# Nanobody swaps against a DUF4160 domain-containing protein

Target, a DUF4160 domain-containing protein from Cyanobacteriota: MVKVAAFSVAGLTLSFRSRDHPPPHFHVHKLGWWEIRVFIDATVAENKLSYAYKFPKSLPRNFRGLTSDEERLLLIRVLEYREILLAEWMQKVCPSEDVQ

Starting nanobody (both chains numbered sequentially): QVQLVESGGGLVQAGGSLRLSCAASGRTDSLIAMGWFRQAQGKEREFVATILTFDGKTYYTNSVKGRFTISRDDATNTVYLQMNSLKPEDTAIYYCAAGEEFYSRAYDLEGNYDYWGQGTQVTVSS

Here is the predicted structure of the unmutated complex.
Amino acid sequence: MVKVAAFSVAGLTLSFRSRDHPPPHFHVHKLGWWEIRVFIDATVAENKLSYAYKFPKSLPRNFRGLTSDEERLLLIRVLEYREILLAEWMQKVCPSEDVQ
Amino acid sequence: QVQLVESGGGLVQAGGSLRLSCAASGRTDSLIAMGWFRQAQGKEREFVATILTFDGKTYYTNSVKGRFTISRDDATNTVYLQMNSLKPEDTAIYYCAAGEEFYSRAYDLEGNYDYWGQGTQVTVSS
């Protein structure tokens, strides 16, 4: 996992996986609660946060998922930093062959 | 793997109600989303509703909002679709679907659901 440099959010860990599949995305982890993949281009195209939940084998009993405030903040940041995030994806995540 | 079995379909007059059930069995602890699709004769299968297994958040297609309610019983791994104020346009085969991932902007795409039931017929007469 490689830290996202474009921006940070208090209480969340933002990272790229060094080997991952398109479309361009980053991982957001709220320690002990949830992990999502955030899809950069789809978020911009929809003007809404595009994400997928990915969970460990078992969920915490009091799990609550992404809050509306967290969703809105991530949306604003992805819209603001789209180009930087895409550049980081290309640099930090192989396959570099997907530059088509 | 996961097996899904639907029940509760049938013939009903317009304005009536039906409750569909979908019992999941097998390796169900990996399921994140469970929901319903429907296919009317001569049409593509379309999304109806889905519920997230971990927090119960629900998603509906616009044409059923306010009339249909999806719910889930954690103890029995059963998902329900309560269908009220039924219209002839609701006539279709209803399929239960379940997925191991949930996509916030693609929850209405059947390709994002890994397991499927055999379907149950709902017929709404005018």

All structures and outcomes here are computed rather than measured, so real binding may differ.

## S104I

With S104I, affinity for the target will probably decrease. In the binder's CDR3, Ser104 hydrogen-bonds to the backbone of target Leu49 and Tyr51 and pairs main chains with Tyr51. The candidate cannot be placed reliably, perhaps because isoleucine is bulkier and lacks the hydroxyl. The starting design remains the baseline.

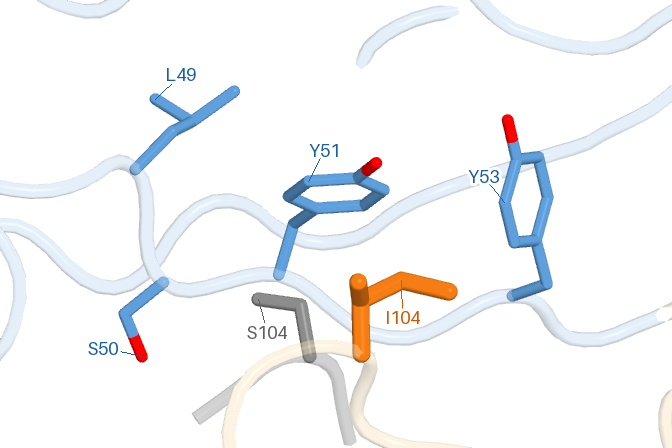
S104I near target Leu49, Ser50 and Tyr51, with the old side chain gray, the new one orange and target residues blue. These views use one predicted model apiece and draw its polar contacts as dashes; the discussion ignores those that don't recur across predictions.

## F102M

Assuming the binder acquires F102M, the complex is expected to be less stable. CDR3 Phe102 lies against target Tyr53, and their backbones hydrogen-bond. Methionine leaves the binding mode uncertain, suggesting that a flexible chain substitutes poorly for the flat ring.

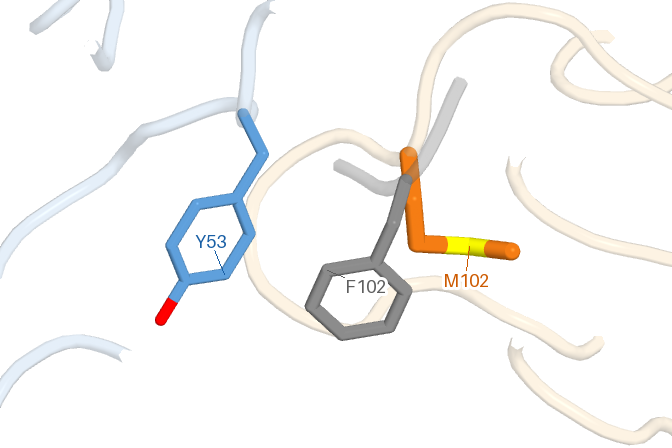
F102M beside target Tyr53.

## I32H

In the computational screen, I32H is predicted to strengthen binding greatly. Ile32 in CDR1 touches target Phe55; histidine keeps that contact and also reaches target Leu59. Its ring may cover these loop residues better than a branched chain does. This candidate becomes the baseline.

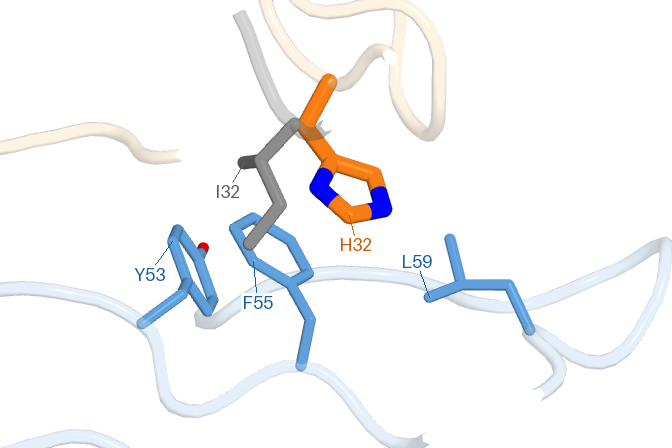
I32H with target Tyr53, Phe55 and Leu59.

## F54Y and Y103F

The candidate with F54Y and Y103F is modelled as a severely compromised binder. In the baseline, CDR2 Phe54 nestles among target Tyr53, Phe55, Phe63 and Gly65, while CDR3 Tyr103 rests on target Ala52. No dependable complex emerges after the swaps. A hydroxyl may be unwelcome in the aromatic cluster, but this pair does not isolate that effect.

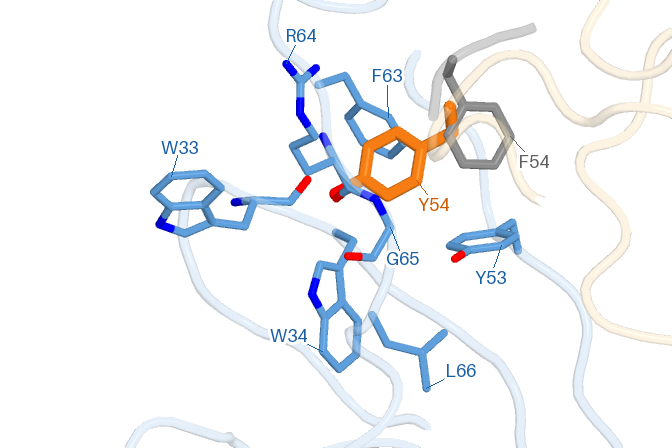
F54Y overlaid on the earlier pose, near target Tyr53, Phe63 and Gly65.

## Y103F

Flag on Y103F alone: predicted affinity loss. Phenylalanine keeps the contact with target Ala52 and adds Phe39. Nearby, binder Phe102 gains target Phe55, while binder Arg105 loses target Leu49. These shifts do not clearly explain the decline.

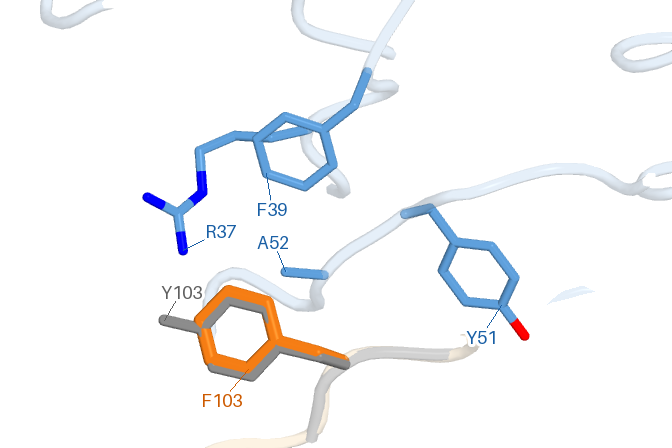
Y103F with target Arg37, Phe39 and Ala52.

## Y59R and R105Q

In the event of Y59R plus R105Q, predicted affinity falls sharply. CDR2 Tyr59 only grazes target Tyr51, whereas CDR3 Arg105 forms a salt bridge with target Glu46 and lies along Lys48, Leu49 and Ser50. The candidate has no trustworthy placement. Neutral glutamine cannot keep the salt bridge, a plausible cost, though either swap could be responsible.

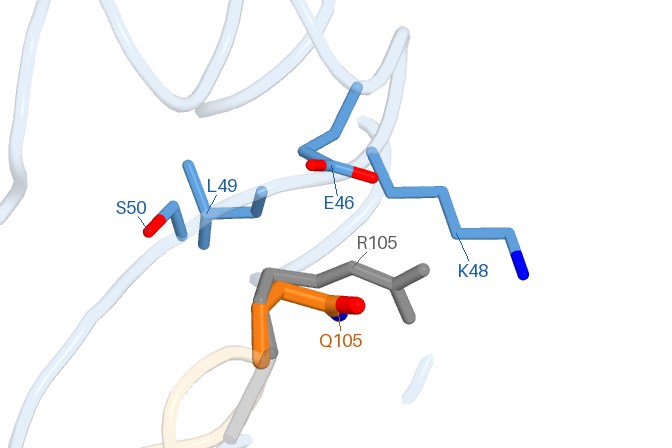
R105Q with target Glu46, Lys48, Leu49 and Ser50.

## F102Y

If the binder takes on F102Y, the modelled complex is much less stable. Phe102's ring contact and backbone bond with target Tyr53 give way to an unresolved arrangement. Tyrosine adds only a hydroxyl, so the site seems intolerant of extra length or polarity at the ring's tip.

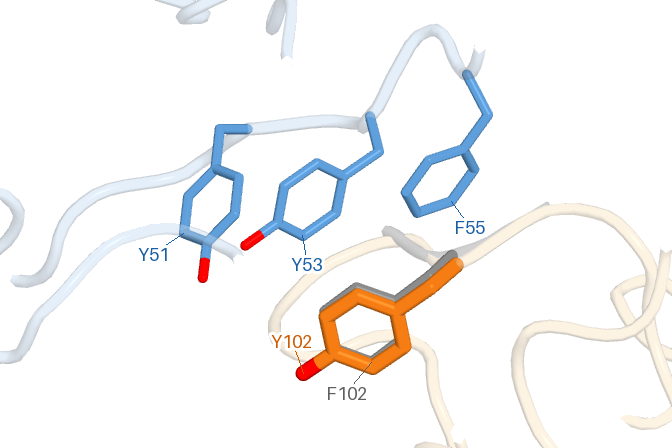
F102Y among target Tyr51, Tyr53 and Phe55.

## S104W

The screen predicts that S104W weakens binding greatly. Ser104 sits close against the backbone of target Leu49 and Tyr51, and the tryptophan candidate finds no convincing fit. As with isoleucine, added bulk and a missing hydroxyl are likely causes.

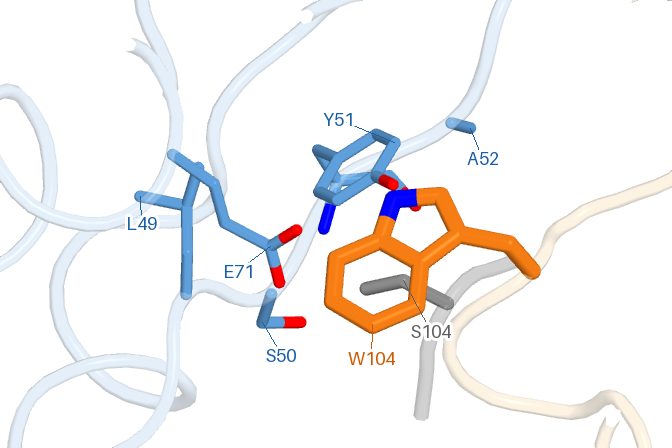
S104W overlaid on the earlier pose, near target Leu49, Tyr51 and Glu71.

## D55N

Candidate D55N behaves as an improved binder in the prediction. Asp55 in CDR2 only brushes target Tyr53 and Gly65. Asparagine settles against target Arg64 and hydrogen-bonds to its backbone, and binder Phe54 now touches Arg64 too. An amide can donate a hydrogen bond where a carboxylate cannot, which may explain the gain. The swap joins I32H in the baseline.

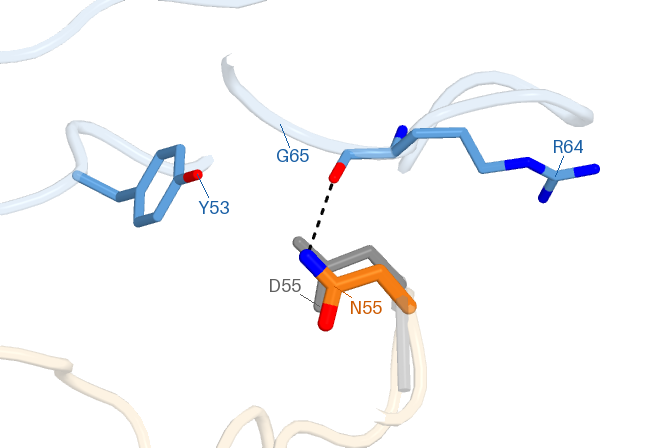
D55N with target Tyr53, Arg64 and Gly65.

## Y103V

Flag on Y103V: large predicted affinity loss. Binder Tyr103 contacts target Phe39 and Ala52 in this baseline, whereas valine merely skims Tyr51 and Ala52. Lost packing may contribute, as may branching next to the CDR3 backbone.

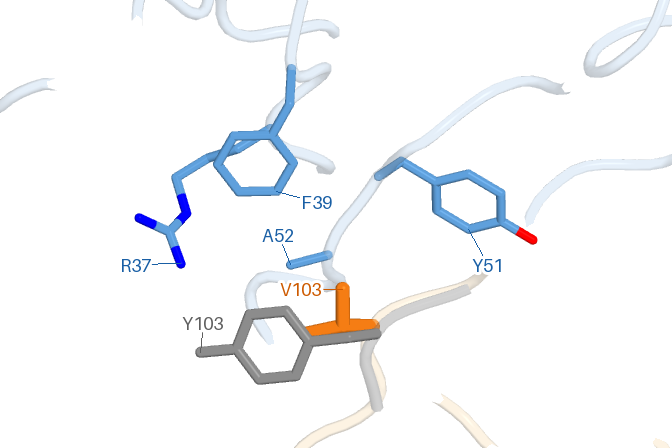
Y103V with target Phe39, Tyr51 and Ala52.

## Y103V and S104A

With Y103V and S104A together, affinity is expected to drop steeply. The swaps remove the ring that meets target Phe39 and Ala52 and the hydroxyl that bonds to Leu49 and Tyr51, and the binder's position becomes uncertain. Y103V is already costly alone, so alanine's share is unclear.

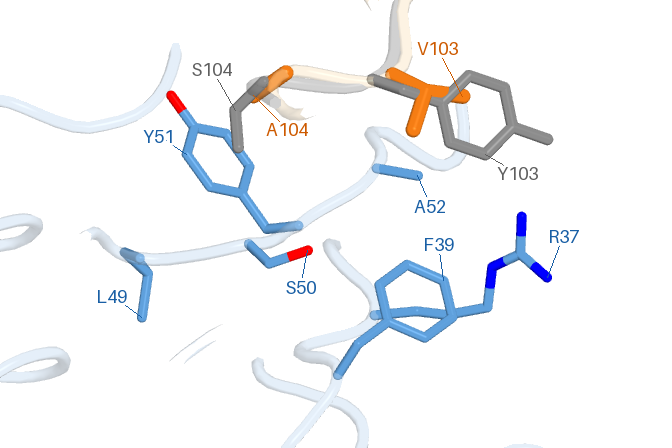
Y103V and S104A near target Phe39, Leu49, Tyr51 and Ala52.

## E101Q and S104R

Assuming the binder acquires E101Q and S104R, the computed complex is far less stable. CDR3 Glu101, salt-bridged to target Arg37 in the starting design, by now has only glancing contact with Tyr53 and Phe55. Ser104 still holds the target backbone. The candidate cannot be docked with confidence; losing serine's bonds is a plausible cause, but the two swaps are not separated here.

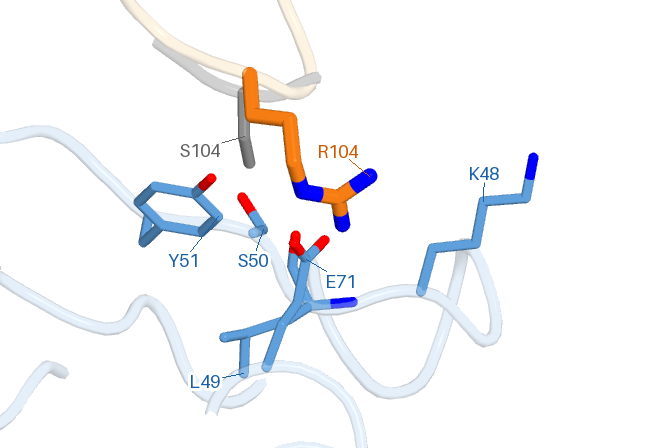
S104R overlaid on the earlier pose, near target Lys48, Leu49, Tyr51 and Glu71.

## Y103L and S104N

In the screen, Y103L with S104N is predicted to weaken binding substantially. Tyr103's packing against target Phe39 and Ala52 and Ser104's bonds to Leu49 and Tyr51 give way to an ill-defined interface. Asparagine can hydrogen-bond but may be too long, and leucine may fit poorly as well.

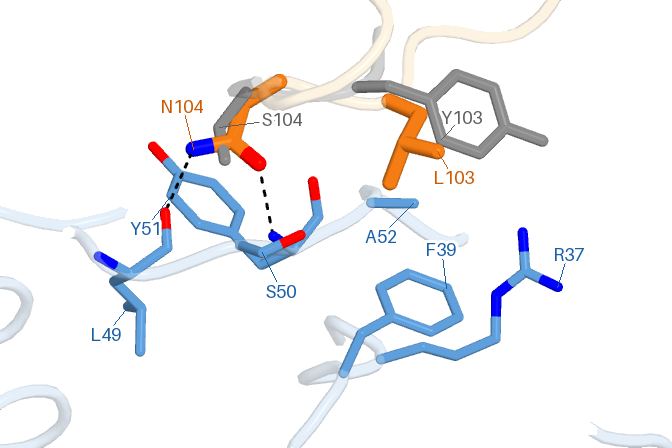
Y103L and S104N near target Phe39, Leu49, Tyr51 and Ala52.

## N55E

Candidate N55E is modelled as a much poorer binder. Asn55 bonds to the backbone of target Arg64, while glutamate yields no reliable complex despite its charge complementing arginine's. Together with the earlier aspartate, this suggests that a hydrogen-bond donor matters more here than a negative charge.

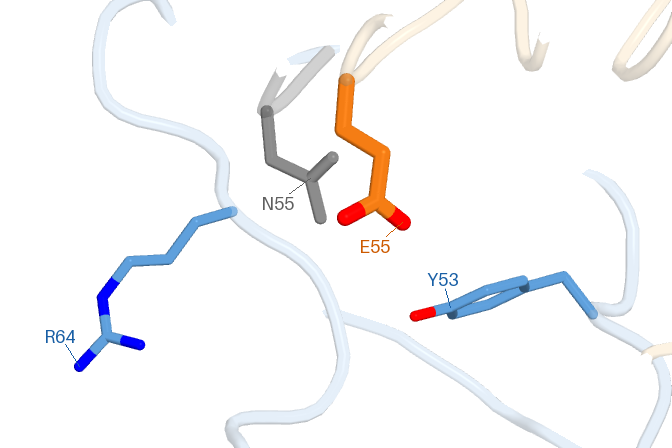
N55E beside target Tyr53 and Arg64.

## N55S and E100D

Flag on N55S with E100D: major affinity loss expected. Asn55 engages target Arg64, and CDR3 Glu100 lightly touches target Phe55; the new contacts cannot be read with confidence. Serine may be too short to reach the Arg64 backbone, though E100D could also contribute.

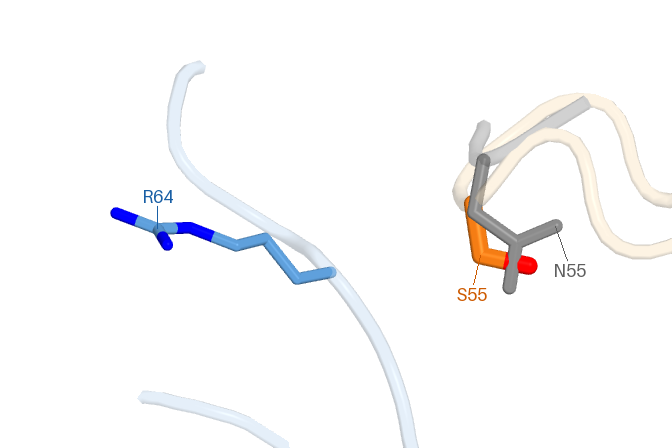
N55S beside target Arg64.

## Y103S and A106G

In the event of Y103S plus A106G, predicted affinity increases. Ser103 keeps target Ala52 but gives up Phe39, and CDR3 position 106 has no lasting target contact before or after. Binder His32 regains target Leu59, a contact that had lapsed. Binder Arg105 picks up target Ala42 and leaves Leu49 and the like-charged Lys48.

The smaller residues may let CDR3 resettle with less charge repulsion, but neither swap can be credited alone. Both enter the baseline.

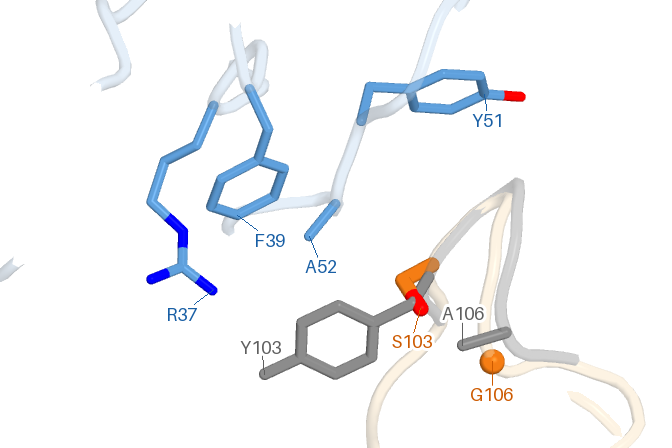
Y103S and A106G with target Arg37, Phe39, Tyr51 and Ala52.

## E101Y

If the binder gains E101Y, the complex is expected to be much less stable. Glu101 hardly meets target Tyr53 and Phe55, yet tyrosine leaves the binder without a credible placement. Such faint contacts do not explain so large a loss.

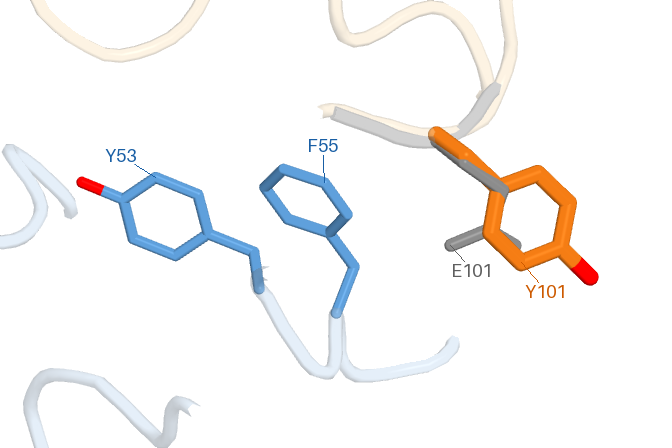
E101Y overlaid on the earlier pose, near target Tyr53 and Phe55.

## S104R

The screen predicts that S104R alone weakens binding severely. Ser104's bonds to target Leu49 and Tyr51 are replaced by no well-defined interaction. Arginine is therefore costly without E101Q, probably because its long, charged chain cannot tuck against the target strand. The baseline stands.

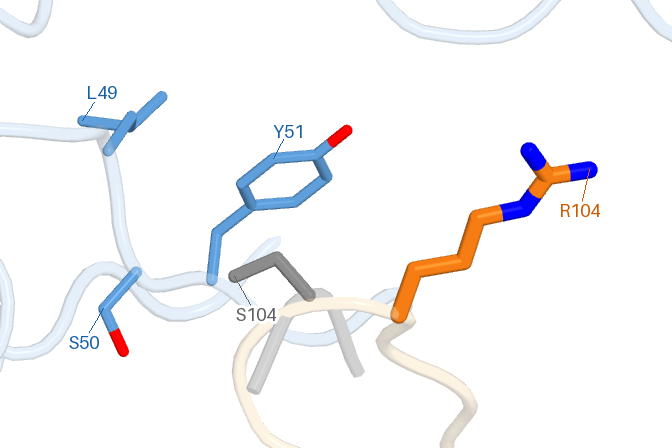
S104R with target Leu49, Ser50 and Tyr51.

## I32H, D55N, Y103S and A106G combined

The best design carries these four swaps. It has a confidently modelled interface and is predicted to bind far better than the starting nanobody.

Final sequence: QVQLVESGGGLVQAGGSLRLSCAASGRTDSLHAMGWFRQAQGKEREFVATILTFNGKTYYTNSVKGRFTISRDDATNTVYLQMNSLKPEDTAIYYCAAGEEFSSRGYDLEGNYDYWGQGTQVTVSS

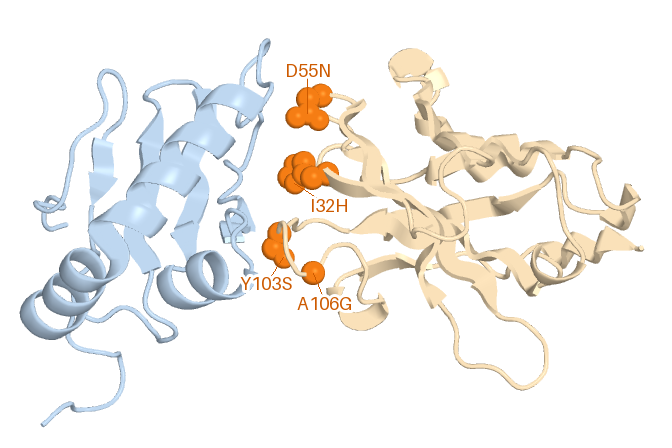
The whole final complex, with the target pale blue, the binder pale orange and the side chains that differ from the start as orange spheres.

## What this target wants from a binder

The predictions favor a CDR3 that pairs its backbone with the target strand at Tyr51 and Tyr53. Binder position 104 does best as a small, hydrogen-bonding serine and position 102 as an unsubstituted phenyl ring. Binder Arg105 adds a salt bridge to target Glu46 on a helix. Position 103 need not be aromatic, since serine is favored there when accompanied by Gly106.

At the target's loops, the predictions favor binder His32 against Phe55 and Leu59, binder Phe54 in the cluster of Tyr53, Phe55 and Phe63, and the neutral amide of binder Asn55 at the Arg64 backbone. Binder Lys57 also forms a salt bridge with target Glu71 in the final model, though no swap tests it.

The modelled results argue against bulky residues at binder position 104, methionine or tyrosine at 102, acidic residues at 55, valine or phenylalanine at 103, and tyrosine at 101.